The chemical problem at this site on the DUF4219 domain-containing protein from Paspalum notatum var. saurae was a mixed surface. Its helices and loops exposed greasy side chains among polar and charged ones, so a binder had to cover the former without stranding the latter away from water or a bonding partner.

Target sequence: MSTDRAPFFDGKGFPRWKVLMEAHLQAWGLDVWRVTKEGTRSNSARERQFDAIAKSTLLSSLRDDVFNRVFASPNAHELWKQIVENHEGSVDVANQKYHVLADELTSFKQFANESAHDMFSRLNTLVNEINNLGLKQVKMER

The starting design, a 70-residue helical minibinder: MSPEKKLQKIAKEAGKILQKEHPSLKDQADEMRPFEDELNDLADQVEDDEEKLSVVENFLDMIDAGEDAD

All structures and binding outcomes here were computational predictions, and none was measured experimentally. A script chose the changes and applied them to the best design so far, called the template. Residues numbered up to 70 below belong to the binder, and all higher numbers to the target.

## Step 1: G15Q/Q19S/K52I

In helix 1, the Gly15 backbone hydrogen-bonded to target Thr106, while Gln19 lay against Ala102 and bonded to Asp103 and Thr106. Lys52 in helix 3 rested on Phe120. The calculation strongly disfavored the triple change. No reliable binding pose emerged, perhaps because glutamine crowded the close approach at position 15 or serine was too short to reach Asp103.

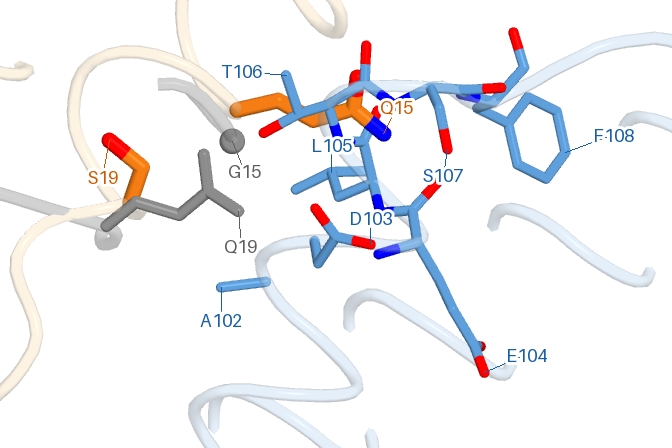
G15Q/Q19S overlaid on the template's pose, with old side chains gray, new ones orange and target residues, including Ala102, Asp103 and Thr106, blue. These views use one predicted model apiece and draw its polar contacts as dashes; the text goes by what most predictions agree on, which may be fewer bonds.

## Step 2: L7N/L25Y/M62F

Leu7 in helix 1 touched target Phe120, Leu25 in helix 2 grazed Gly134, and Met62 in helix 3 met Ile130. This set was also strongly disfavored, and the binder could not be placed with confidence. A polar amide beside Phe120 or a rigid ring against Ile130 may have been responsible, but the changes were not separated.

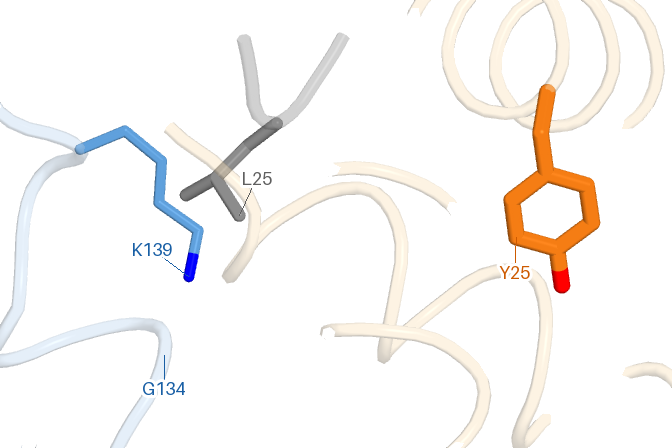
L25Y laid onto the template's pose, near target Gly134 and Lys139.

## Step 3: A11R/L18I

Both positions lay in helix 1, Ala11 against target Leu105 and Leu123, and Leu18 against Ile130. The pair was disfavored by the calculation and gave no dependable pose. A long, charged arginine probably suited the space between two leucines poorly, although isoleucine's branching could also have contributed.

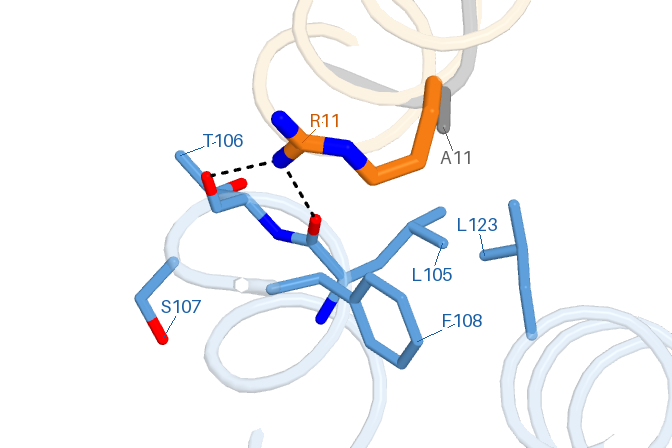
A11R with target Leu105, Phe108 and Leu123.

## Step 4: Q19K

Gln19 had been touching target Ala102 and hydrogen-bonding to Asp103 and Thr106. Lysine was favored by the calculation and entered the template. It kept the Ala102 contact and formed a salt bridge with Asp103, suggesting that pairing with this carboxylate was worth more than the neutral hydrogen bonds it replaced.

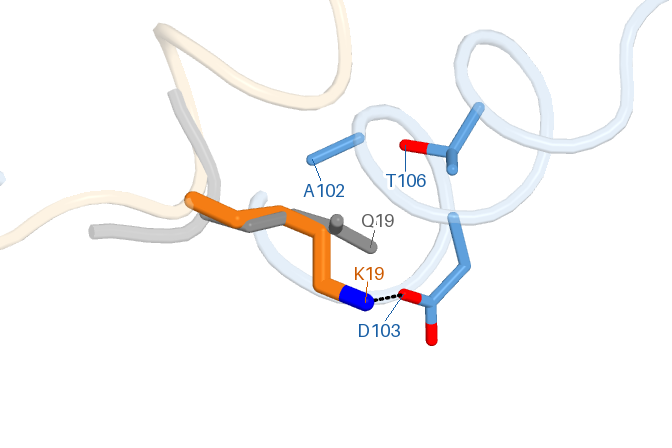
Q19K with target Ala102, Asp103 and Thr106.

## Step 5: G15A/L25P

Gly15 now brushed target Ala102, Leu105 and Thr106, while Leu25 had no consistent partner. The calculation strongly disfavored the variant and found no convincing pose. Proline may have disrupted helix 2, and even a methyl group at position 15 may have been too much so near the target helix.

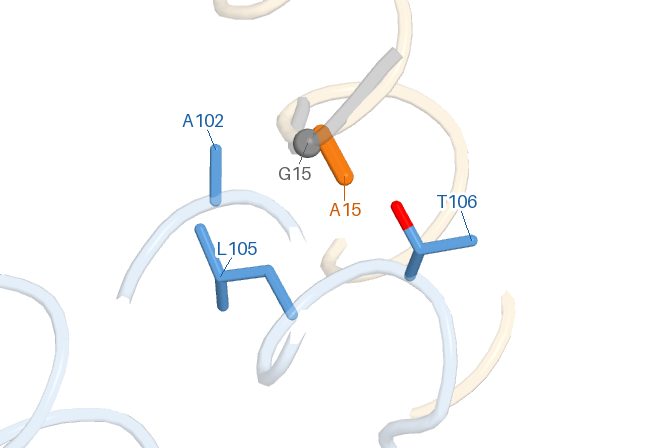
G15A with target Ala102, Leu105 and Thr106.

## Step 6: E4N/G15A

Glu4, early in helix 1, lay against target Gln110, Ala116 and Met119, and Gly15 still skimmed the helix around Thr106. This combination was strongly disfavored, again without a trustworthy pose. Its sharing G15A with the previous step cast suspicion on the alanine, without clearing Asn4.

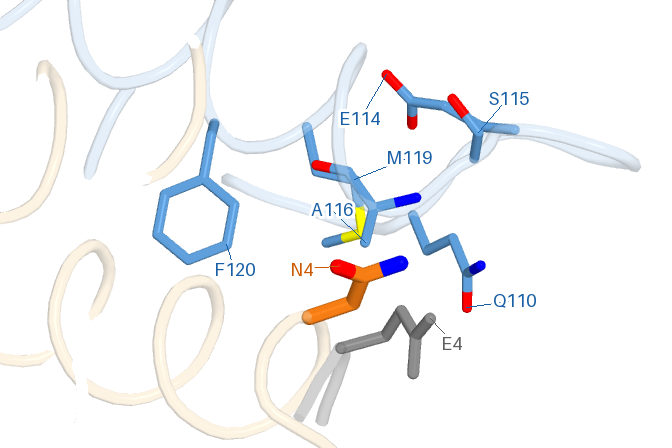
E4N superimposed on the template's pose, near target Gln110, Ala116, Met119 and Phe120.

## Step 7: K19H/K52I

Lys19 held the salt bridge to target Asp103, and Lys52 leaned on Phe120. Replacing both was disfavored by the calculation. His19 hydrogen-bonded to Asp103 and Ile52 stayed on Phe120, while Phe59 gained Leu123 and Glu51 lost Ser121. Trading a charge pair for a mostly neutral histidine was a plausible cost.

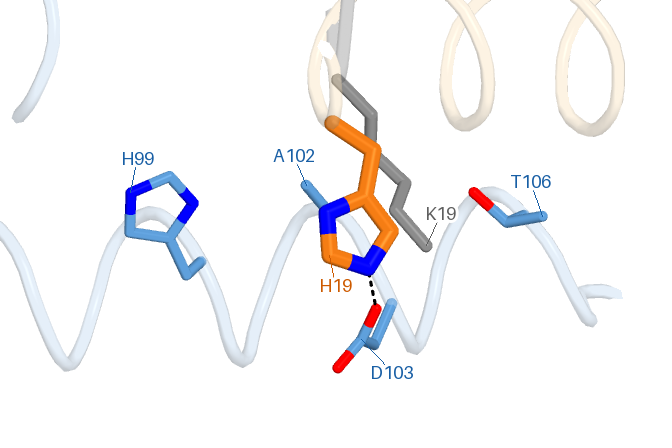
K19H with target His99, Ala102, Asp103 and Thr106.

## Step 8: L25Y/K52A

Leu25 lacked a lasting target contact, whereas Lys52 sat on Phe120. The calculation favored this pair, and both were carried forward. Tyr25 reached target Gln137 and Val138, and Ala52 still touched Phe120. Gln8 also picked up Phe108, and Phe59 picked up Leu123. The gain could have come from tyrosine extending the interface, from removing a charge beside Phe120, or from both.

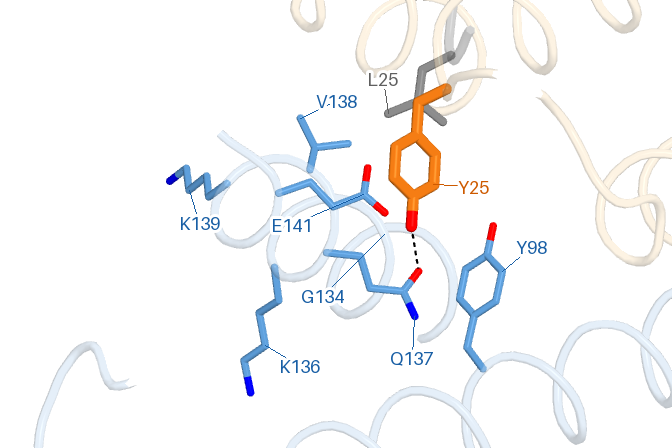
L25Y with target Tyr98, Gln137, Val138 and Lys139.

## Step 9: E4S/Q28L

Glu4 contacted target Ala116, Met119 and Phe120, and Gln28 in helix 2 hydrogen-bonded to Tyr98. The variant was favored and became the template. Ser4 retained Phe120, while Leu28 settled against Leu135 and Val138, the latter no longer touching Tyr25. Helix 1 added contacts with Gln110, Leu123 and Thr106. Covering two aliphatic side chains with leucine may have outweighed the lost hydrogen bond, though serine could have helped too.

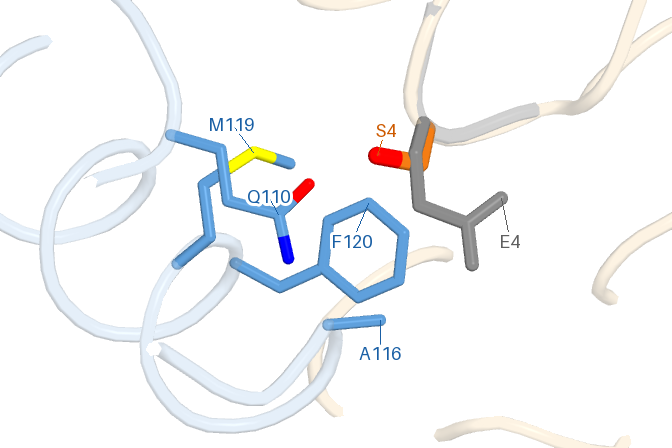
E4S with target Gln110, Ala116, Met119 and Phe120.

## Step 10: M32F/D64E

Neither Met32 in helix 2 nor Asp64 in helix 3 engaged the target consistently. The calculation was essentially indifferent, so the template stayed as it was. The new side chains found no stable partners either, which probably explained the tie.

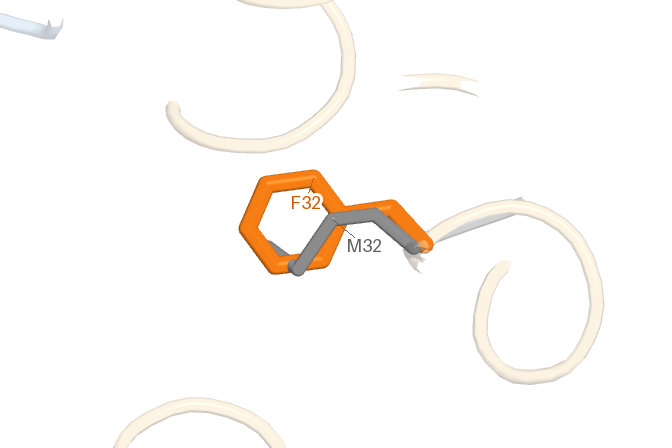
M32F, with no target residue near enough to draw.

## Step 11: K12Y/E21F

Lys12 in helix 1 touched target Thr106, and Glu21 in the following loop lay along Lys139, Met140 and Glu141. The two aromatics were strongly disfavored. Tyr12 kept Thr106, but Phe21 lost hold of the target loop, and Gln8 came away from Phe108, Lys109 and Gln110. These losses apparently outweighed new contacts from Tyr25 to Gly134 and Val138.

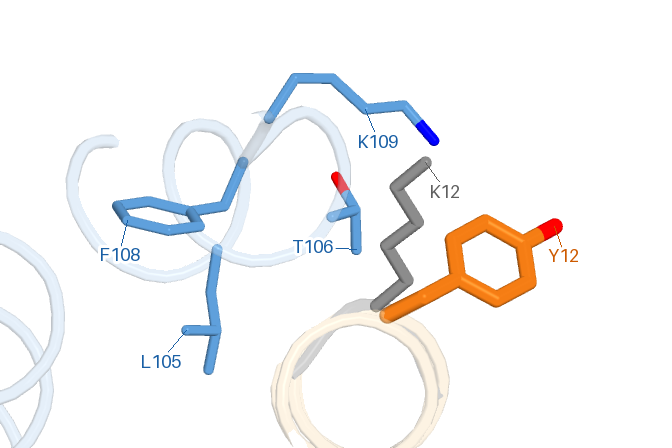
K12Y with target Leu105, Thr106, Phe108 and Lys109.

## Step 12: A11Y

Ala11 nestled against target Leu105 and Leu123. The calculation strongly disfavored tyrosine there, and no reliable pose remained. This single change, together with the earlier arginine, suggested that the site had little room for a large side chain, charged or not.

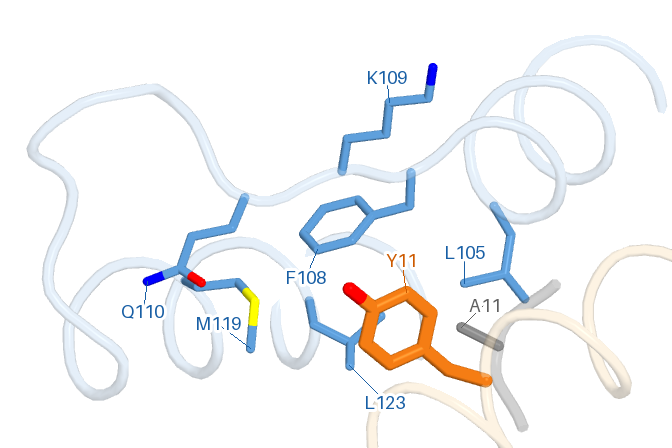
A11Y with target Leu105, Phe108, Met119 and Leu123.

## Step 13: N58Q/A65R

In helix 3, Asn58 hydrogen-bonded to target Asn124, touched Val127 and bonded through its backbone to Asn131. Ala65 only grazed Leu135. The pair was disfavored by the calculation. Gln58 nevertheless bonded to Asn124, Asn128 and Asn131, and Arg65 reached Leu135. Other contacts came and went, with Leu18 losing Ile130 and Gln8 losing Gln110, so the contacts gave no clear explanation.

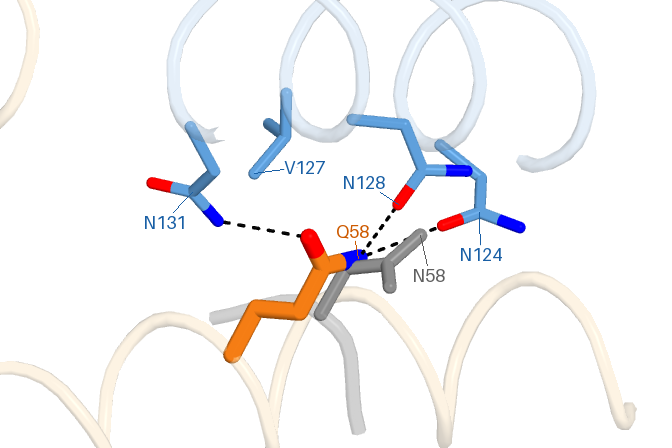
N58Q with target Asn124, Val127, Asn128 and Asn131.

## Step 14: A14I/M32F/D68K

Ala14 in helix 1 just reached target Leu105, while Met32 and the helix 3 residue Asp68 had no regular partners. Favored by the calculation, all three changes joined the template. Ile14 pressed against Leu105 and Phe32 against Leu135, while Lys68 stayed off the interface. His22 also gained Val138, and Met62 gained Asn131. Better coverage of the two leucines was the likely benefit, although Phe32 had made no such contact in step 10 and seemed to depend on its neighbors.

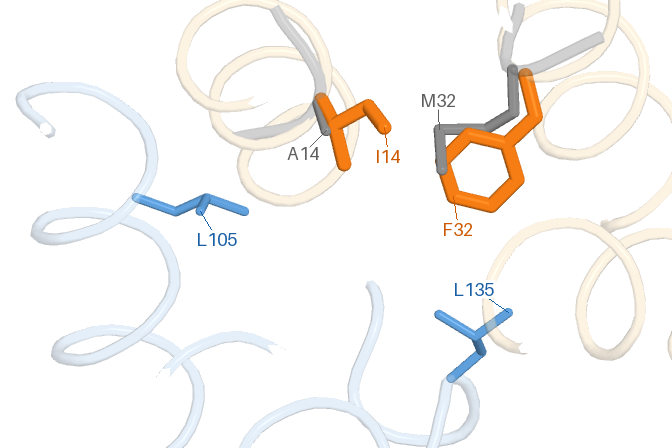
A14I/M32F with target Leu105 and Leu135.

## Step 15: G15A/V55A

The Gly15 backbone bonded to target Thr106, and Val55 in helix 3 sat among Phe120, Leu123 and Asn124. The calculation strongly disfavored the two alanines. The binder shifted, with Ala15 against Ala102 and Leu105 but lacking the Thr106 bond, and Ala55 keeping only Asn124. Ala11 lost Leu105, and Gln8 lost Gln110. Adding bulk at a tight spot while removing it from a hydrophobic patch probably unseated the interface.

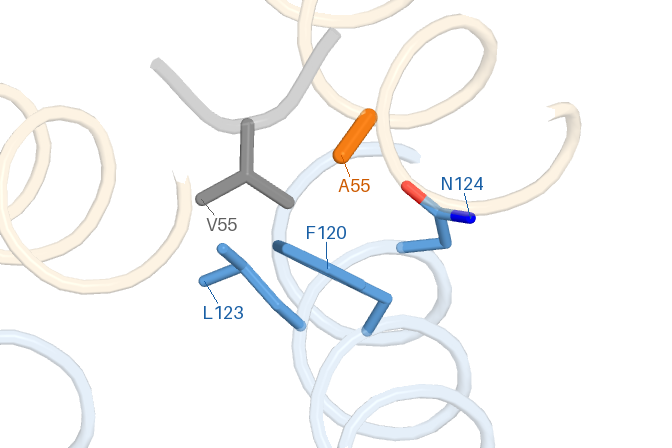
V55A with target Phe120, Leu123 and Asn124.

## Step 16: L7T/F32W

Leu7 covered target Phe120, and Phe32 covered Leu135. This variant was strongly disfavored and could not be positioned confidently. Threonine, like asparagine before it, may have been too small and polar for Phe120, though tryptophan's bulk was another possible cause.

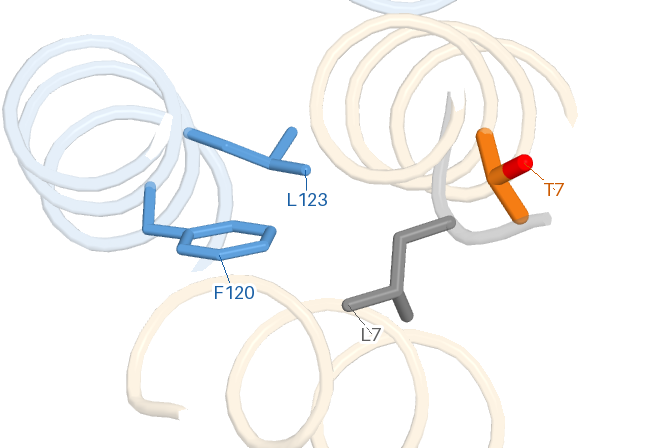
L7T overlaid on the template's pose, beside target Phe120 and Leu123.

## Step 17: S54K/N58L

Ser54 and Asn58 in helix 3 both hydrogen-bonded to target Asn124, and Asn58 also engaged Val127 and Asn131. Their replacement was strongly disfavored by the calculation. Lys54 merely rested on Asn124, and Leu58 on Val127 and Asn128, while Glu21 and His22 lost contacts with the target loop. Covering the target's amides without bonding to them was probably costly.

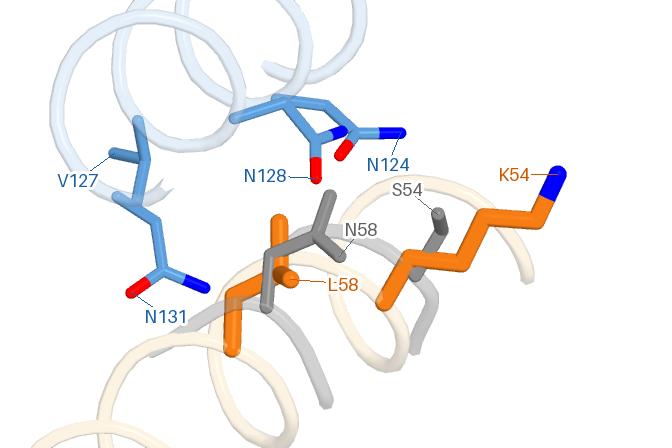
S54K/N58L with target Asn124, Val127, Asn128 and Asn131.

## The resulting design

The best design came from step 14 and carried E4S/A14I/Q19K/L25Y/Q28L/M32F/K52A/D68K. The calculation strongly favored it over the start and predicted its interface with confidence.

Final sequence: MSPSKKLQKIAKEIGKILKKEHPSYKDLADEFRPFEDELNDLADQVEDDEEALSVVENFLDMIDAGEKAD

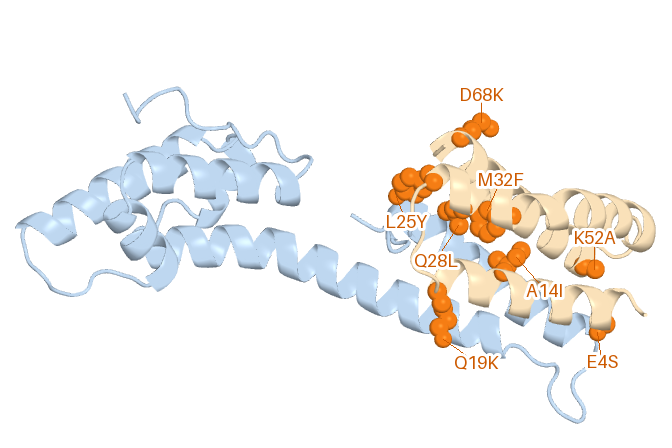
The whole final complex, with the target pale blue, the binder pale orange and side chains that differ from the start as orange spheres.

## What this target wanted

The predictions favored nonpolar coverage along the target's helices: Leu7, Ala52 and Val55 on Phe120, Ile14 and Phe59 on Leu105, and Leu18 and Met62 on Ile130. Favored designs extended this through helix 2, with Leu28 and Phe32 on Leu135 and Tyr25 on the loop beyond, although each arrived alongside other changes.

Around that core, they favored matched polar groups. The clearest case was Lys19 opposite target Asp103. The best design also kept Ser54 and Asn58 bonded to Asn124, Gln8 against Gln110, and Glu21 and His22 along the loop around Lys139.

Where helix 1 ran closest to the target, the predictions favored small residues, Ala11 and Gly15. Bulk at position 11 was the best-isolated thing to avoid. Every variant that replaced Gly15, made Leu7 polar, shrank Val55, made Glu21 aromatic or altered Asn58 was also disfavored, though always with other changes present.